The starting design is a 116-residue nanobody directed at a bacterial protein containing the C-terminal domain of the mechanosensitive ion channel MscS. Every structure and binding outcome here is predicted, and nothing has been measured.

Target sequence: MSLLIPIGVSYDSDPDRVEKILVQEAQKAAGEIAGFLKEPPPFVRFIPGFGDSSLNFTLICQIAEYVDQYLVQHELRKRIFKRFKEEGIEIPFPIRTVYLKQAKEQI

Starting nanobody: EVQLVESGGGLVQAGGSLRLSCAASGSISGILAMGWYRQAPGKQRVVVASIFSDGGTQYSNSVKGRFTISRDNAKNTVYLQMNSLKPEDTAVYYCWLYLRTGREYWGQGTQVTVSS

Backbone model:
């Protein structure tokens, strides 16, 4: 059964690089996390894509049973966070676009 | 081929509510996601809300708590309940459908105008 994991990154990020990193981490984790299936292999889509303050990806994984989602999500999010930190990929803070535009105008 | 038909847009005062509907028809197989995007004049089209095949939902921070996306799987119809509307929600709202094959489809768009 499919597990869909949303991942958001700052607009400064390179989408191709983000996709590559996400696929690499998911493929490594599929050999190591119980219930995370290697086949079909995990993949990434740039959807829903452009948001208010982030580039939004979806990581599609296959898991053996419904309950495996909790361990797989937990472990995979930790691995992704560590790898993004190592690679300098920024996870955006929730900020409003109007606030940023107002700050520029006030200077 | 897939066709998306939006309805429910219009003019509403700030603080009001609207409900958007989008019915998908045609040769539909393997829906991965459906959603709503919006585009204000002179701005990029951006995602507002999405609903995935596993039932998971996502919202932009600007609409979180005010908008609710839902889906009727039997009808291949997605809805957007928009509450506490603000003038900055004024945009053309587009229905979106994404298949597991990577094919995506867009509606024609429906205008939502929120007056102060």
């Amino acid at each position: 059964m499919s597990l869909l994991i949303p991942i958001g990154v700052s607009y400064d990020s390179d989408p191709d690089r983000v996709e590559k990193i996400l696929v690499q981490e998911a493929q490594k984790a599929a050999g190591e996390i119980a219930g995370f299936l290697k086949e079909p292999p995990p993949f990434v889509r740039f959807i829903p894509g452009f948001g208010d303050s982030s580039l939004n990806f979806t990581l599609i994984c296959q898991i053996a049973e419904y309950v495996d989602q909790y361990l797989v999500q937990h472990e995979l999010r930790k691995r992704i966070f560590k790898r993004f930190k190592e690679e300098g990929i920024e996870i955006p803070f929730p900020i409003r676009t109007v606030y940023l535009k107002q700050a520029k105008e006030q200077i | 081929e897939v066709q998306l038909v939006e309805s429910g847009g219009g003019l509403v005062q700030a603080g009001g509510s609207l409900r958007l509907s989008c019915a998908a028809s045609g040769s539909i197989s393997g829906i991965l996601a459906m959603g709503w995007y919006r585009q204000a004049p002179g701005k990029q089209r951006v995602v507002v809300a999405s609903i995935f095949s596993d039932g998971g939902t996502q919202y932009s921070n600007s609409v979180k708590g005010r908008f609710t996306i839902s889906r009727d799987n039997a009808k291949n119809t997605v809805y957007l309940q928009m509450n506490s509307l603000k003038p900055e929600d004024t945009a053309v709202y587009y229905c979106w459908l994404y298949l597991r094959t990577g094919r995506e489809y867009w509606g024609q768009g429906t205008q939502v105008t929120v007056s102060s």

Numbering runs sequentially along each chain, without an antibody scheme. The nanobody's framework lies along a target loop: binder Y37 hydrogen-bonds to the backbone of target P48, binder V47 pairs backbone to backbone with target F50, and binder S60 and S62 hydrogen-bond to target D52. From the CDRs, L32, F52, W96 and Y98 gather around target I47, while binder F52 and D54 rest on target L4, in a strand.

What would you expect L32R/D54M to do to binding?

Weaken it greatly, according to the prediction. Binder L32, in CDR1, lies against target I47, and D54, in CDR2, against target L4. The variant has no reliable pose. Arginine's charge may suit the nonpolar patch poorly, but the two mutations cannot be judged apart.

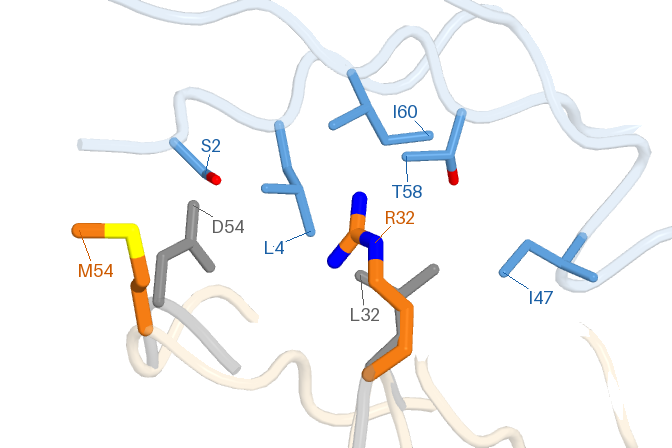
L32R/D54M near target L4 and I47, with old side chains gray, new ones orange and target residues blue. Each close-up shows one of several predicted models, with close polar atoms joined by dashes; the text counts only contacts that most of the models share.

Would L32W make the binder better?

Probably not; it is predicted to be far worse. With tryptophan replacing the leucine on target I47, no dependable complex emerges. The large ring may be hard to accommodate as this design sits.

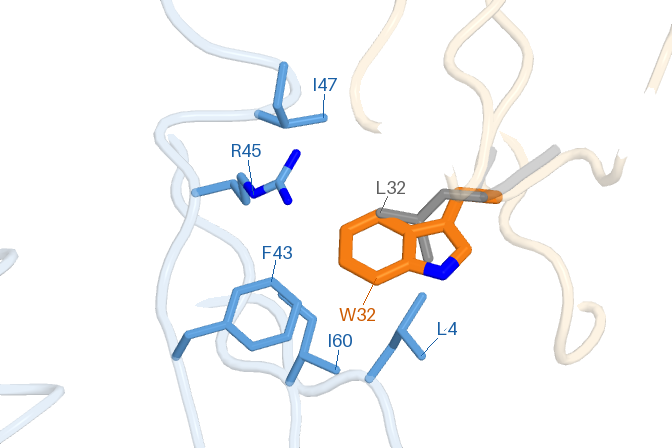
L32W beside target L4, F43, I47 and I60.

After L32V/F52L/S53D, does the nanobody bind more or less avidly?

Much less, by prediction. Binder L32 and F52 share target I47, F52 also covers target L4 and T58, and binder S53 only grazes L4. Shrinking two hydrophobic side chains while adding a charge could explain why the pose becomes uncertain.

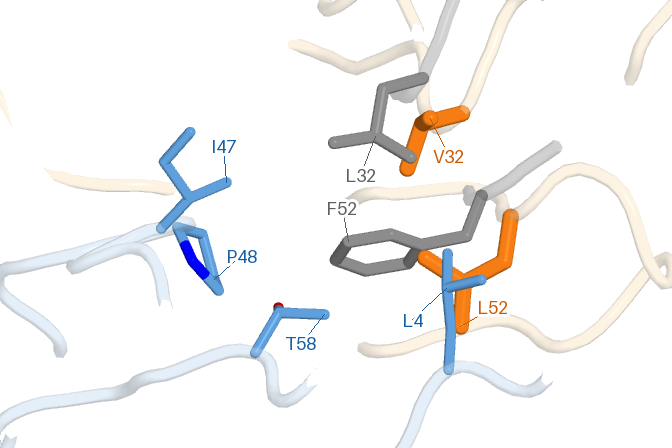
F52L and L32V near target L4, I47 and T58.

Does S53E/Y98F improve recognition of the target?

No, predicted recognition worsens sharply. Binder position 53 gains a charge near target L4, and Y98, in CDR3 against target I47, loses its hydroxyl. The old contacts do not explain so large a fall, and there is no trustworthy new pose.

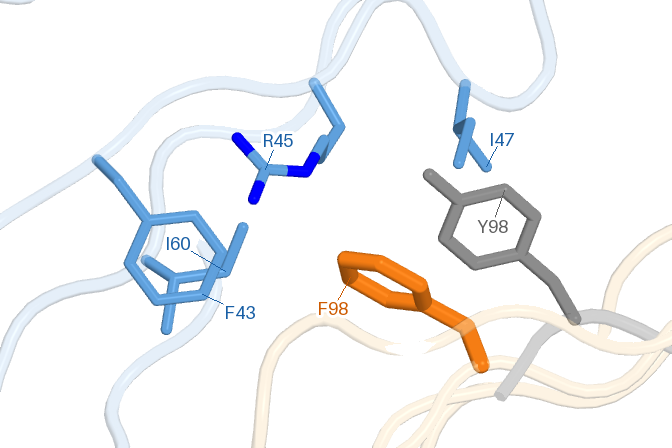
Y98F near target F43, R45 and I47.

Is Q58Y worth making?

Probably, yes; a gain in binding is predicted. In CDR2, glutamine lies against target P6 and P48. Tyrosine keeps P48, gives up P6, and both packs against and hydrogen-bonds to target N56. A ring with a polar tip seems well suited to reaching this strand residue. Q58Y is carried forward in the current lead.

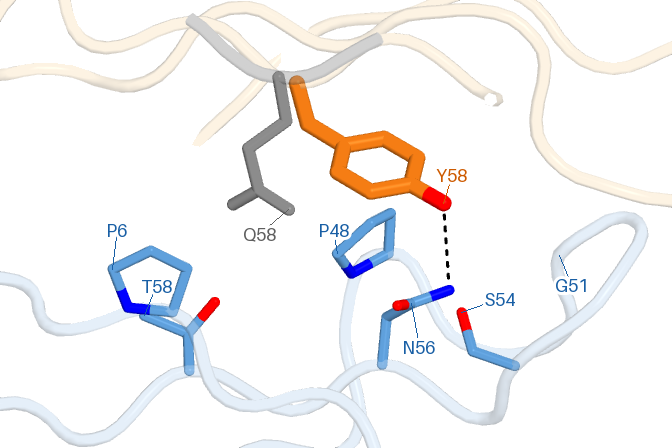
Q58Y among target P6, P48 and N56.

What should Y98W/R100S do to the strength of binding?

A steep drop is predicted. In the current lead, binder Y98 meets target R45 and I47, while binder R100 just brushes target S2 and R45. The larger ring may crowd its neighbors, though this step changes two residues and yields no clear pose.

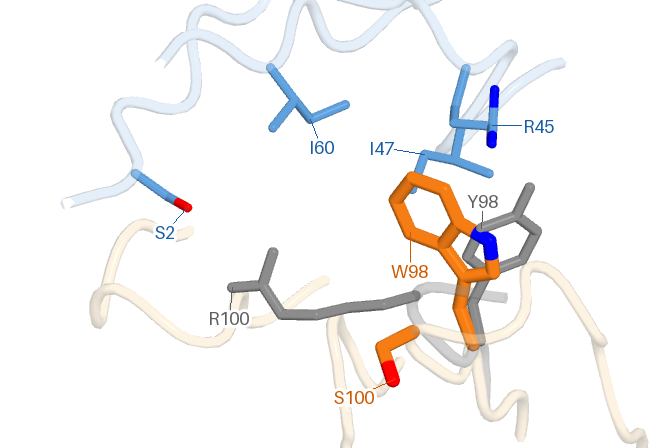
Y98W/R100S near target S2, R45 and I47.

Would F52L/S53I/Y98F give a better binder?

Probably not; it is modelled as far worse, with no settled placement. Leucine may cover target L4, I47 and T58 less well than binder F52 does, but the branched residue at 53 or the missing hydroxyl at 98 could also matter.

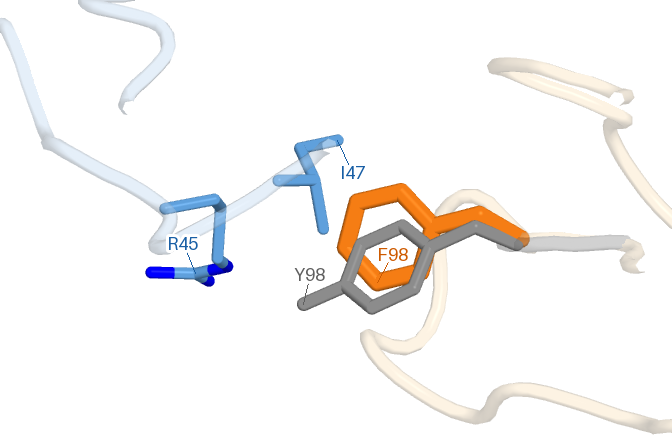
Y98F beside target R45 and I47.

With L32W/F52Y, is binding tighter or looser?

Far looser, the prediction suggests. Binder L32 and F52 both touch target L4 and I47 in the current lead. Enlarging both over the same patch may crowd it, although the variant's pose is too doubtful to show this.

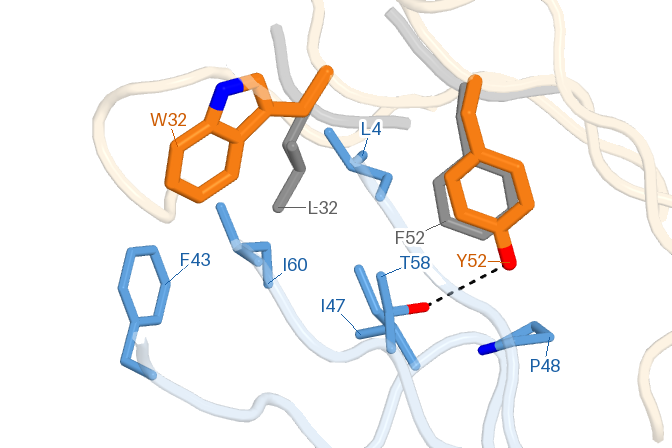
F52Y and L32W near target L4, I47 and T58.

Does L32W/D54L confer better recognition?

No, computed recognition is much worse. Both original residues touch target L4, and both replacements are large and hydrophobic, yet no convincing complex forms. Added nonpolar surface is apparently not enough in this setting.

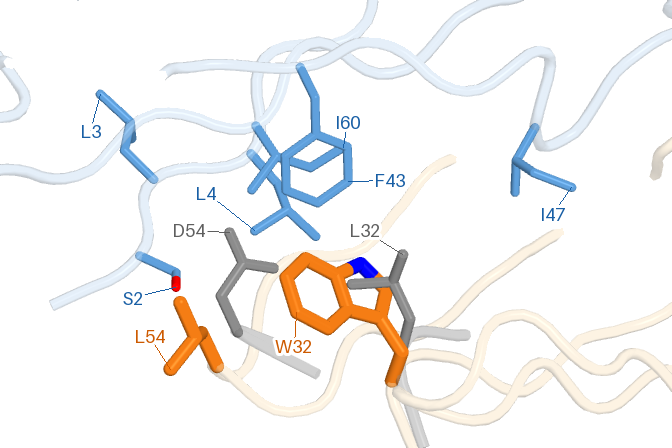
L32W/D54L near target L3, L4, F43 and I47.

How about D54A/Y98L: worth it?

Probably not; binding is predicted to fall a long way. Alanine offers target L4 less side chain than binder D54 does, and leucine removes the aromatic face lying on target R45 and I47. Either loss might leave the pose unresolved.

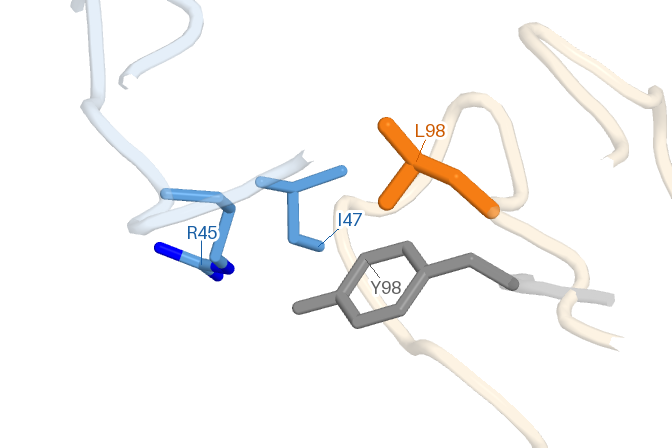
Y98L beside target R45 and I47.

What effect would you expect from L32S/A33E/Y58F?

Much weaker predicted binding, without a firm pose. Serine gives up leucine's bulk on target L4 and I47, glutamate puts a charge where binder A33 skims I47, and phenylalanine lacks the hydroxyl for bonding to target N56. Each is a plausible cost.

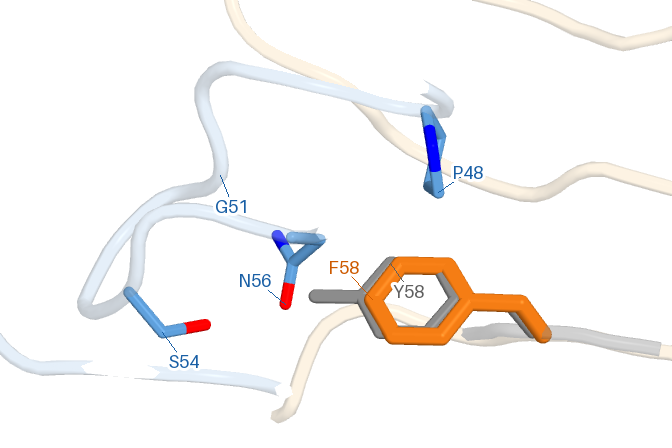
Y58F near target P48 and N56.

Would Y58E/Y98L improve the design?

Probably not; the prediction is far worse. Two binder tyrosines go at once, one from target P48 and N56, the other from target R45 and I47. Losing their broad rings may be why the variant cannot be placed reliably.

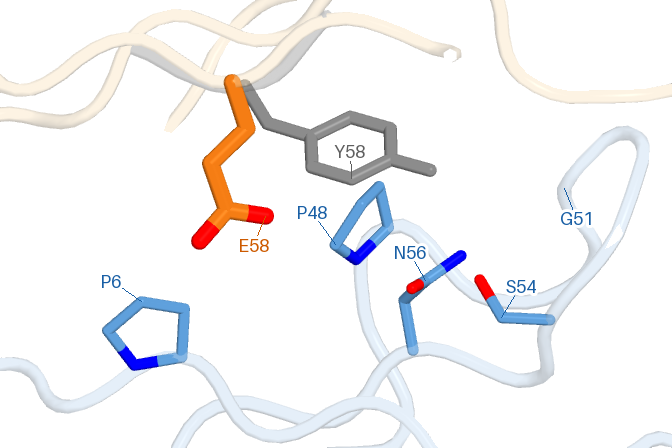
Y58E near target P6, P48 and N56.

After F52P/S53M, is the target held more or less firmly?

Much less firmly, as modelled. Proline removes the binder's ring from target L4, I47 and T58 and may distort the CDR2 backbone. With no credible pose, methionine's part is unknown.

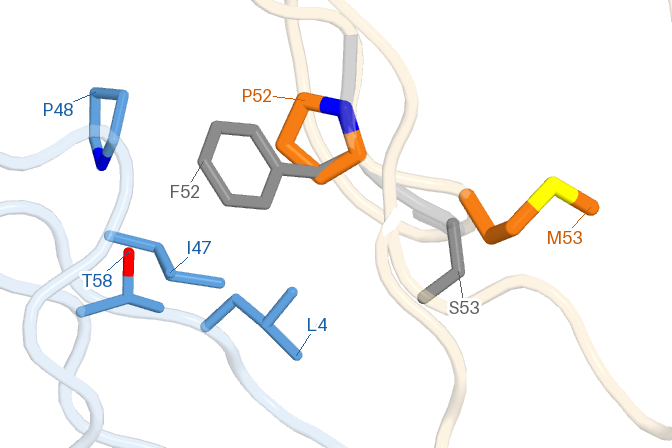
F52P/S53M near target L4, I47 and T58.

Does F52V/D54S/Y98R sharpen recognition?

No, a large loss is predicted, and the pose is uncertain. Two binder side chains on target L4 shrink, and arginine replaces a ring beside target R45. Reduced packing and repulsion between like charges are both possible causes.

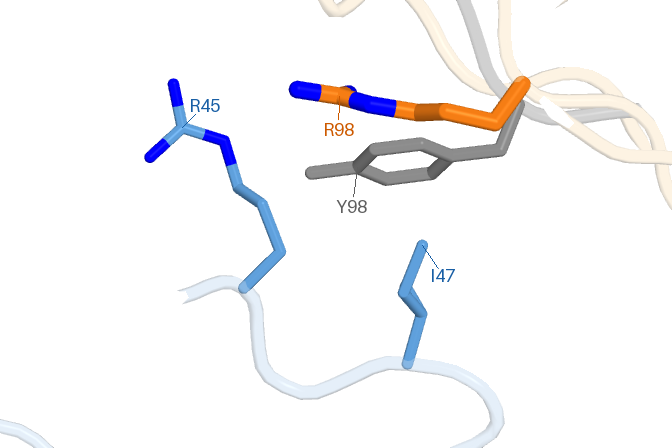
Y98R beside target R45 and I47.

Is S50V/D54L/G102D a worthwhile step?

Probably, yes; a large gain in binding is predicted. Binder V50 packs against target P48, which serine only brushes in the current lead. Binder position 54 leaves target L4, and its leucine reaches target M1 and L3 in a strand and Y66 and Q69 in a helix. In CDR3, G102 has no steady contact, whereas D102 forms a salt bridge with target R45.

The pose also shifts. Binder L32 and F52 leave target I47, F52 trades target T58 for P6, and binder E104 picks up I47. Hydrophobic packing and charge pairing may cooperate, but no single mutation earns the credit, especially as D54L fares badly alongside L32W earlier. All three join Q58Y in the current lead.

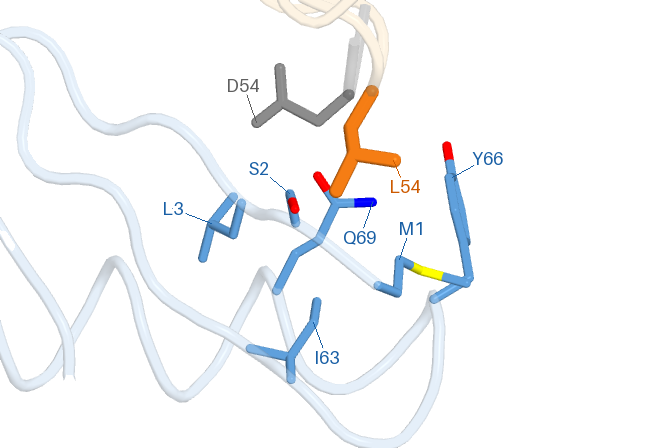
D54L among target M1, L3, Y66 and Q69.

What would L32Y/F52I/Y98H do to binding?

It is expected to weaken it severely. All three binder residues now converge on target L4, with F52 also on target P6 and Y98 on target I47. Reshaping them together may spoil that fit, and no reliable pose remains.

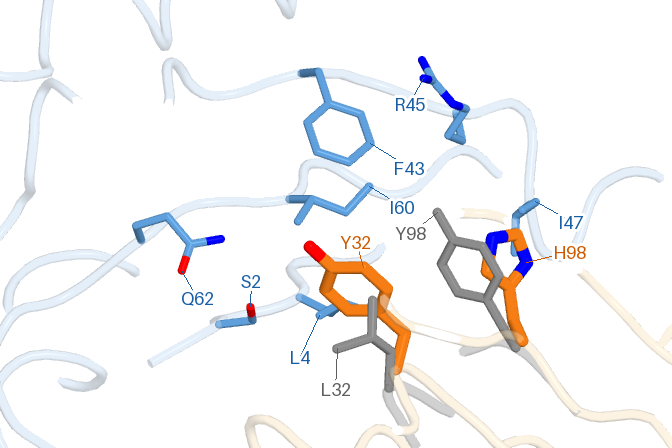
Y98H and L32Y near target L4, F43 and I47.

Would L54D/Y98L make a better nanobody?

Probably not; it is computed to be far worse. Aspartate brings a charge to the largely nonpolar patch at target M1, L3 and Y66, while leucine takes the ring off target L4 and I47. Either could account for the ill-defined pose.

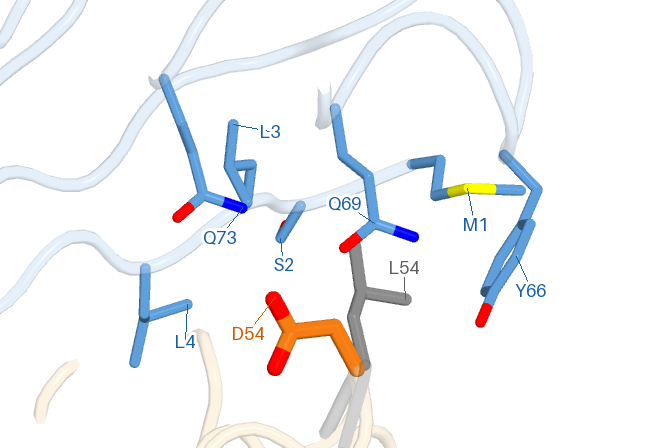
L54D near target M1, L3, Y66 and Q69.

After L32W/G56T, does the nanobody bind more or less avidly?

More avidly, by prediction. Binder L32 touches only target L4; tryptophan keeps that contact, adds target S2, F43 and I60, and hydrogen-bonds to S2. In CDR2, T56 rests on target P6, where glycine has no lasting contact. The shifted pose may give tryptophan room it lacks in earlier steps, though G56T could also contribute. Both mutations are kept.

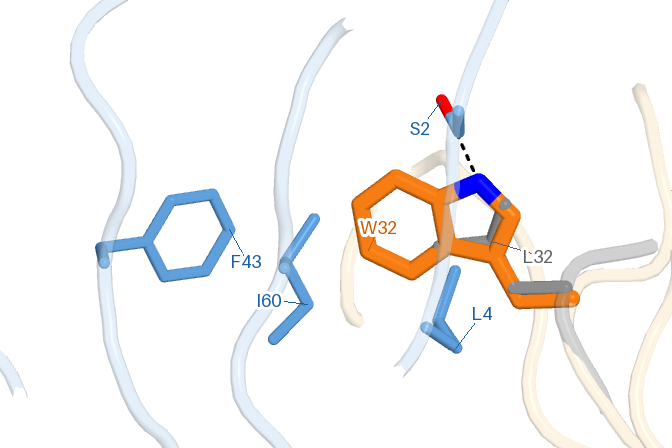
L32W among target S2, L4, F43 and I60.

Which design comes out best overall?

The one carrying L32W/S50V/D54L/G56T/Q58Y/G102D, which is predicted to bind far better than the start and has a confidently modelled interface.

Final sequence: EVQLVESGGGLVQAGGSLRLSCAASGSISGIWAMGWYRQAPGKQRVVVAVIFSLGTTYYSNSVKGRFTISRDNAKNTVYLQMNSLKPEDTAVYYCWLYLRTDREYWGQGTQVTVSS

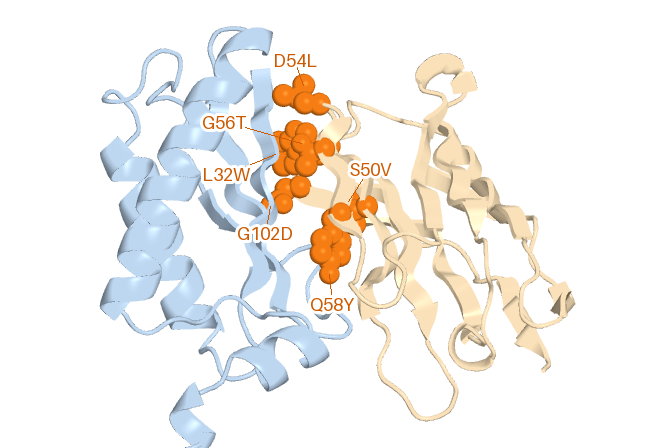
The final complex, with the target pale blue, the binder pale orange and side chains that differ from the start as orange spheres.

What does this target want from a binder?

The predictions favor a framework lying along the target loop from P48 to S53, with hydrogen bonds from binder Y37, V47, N61 and S62, although no step tests these. Around it they favor hydrophobic cover: binder F52 on target L4 and P6, W96 and Y98 on target I47, compact V50 and T56 on target P48 and P6 respectively, and L54 on target L3 and Y66. Polar groups do well where they have partners, as binder Y58 does in target N56 and binder D102 in target R45.

The predictions disfavor every variant that replaces binder F52, S53 or Y98, though none of those mutations is tried alone. They also suggest keeping unpaired charges off the nonpolar patches. A large aromatic at binder position 32 is favored only after the pose shifts and alongside T56, so a side chain is best judged in the design that will carry it.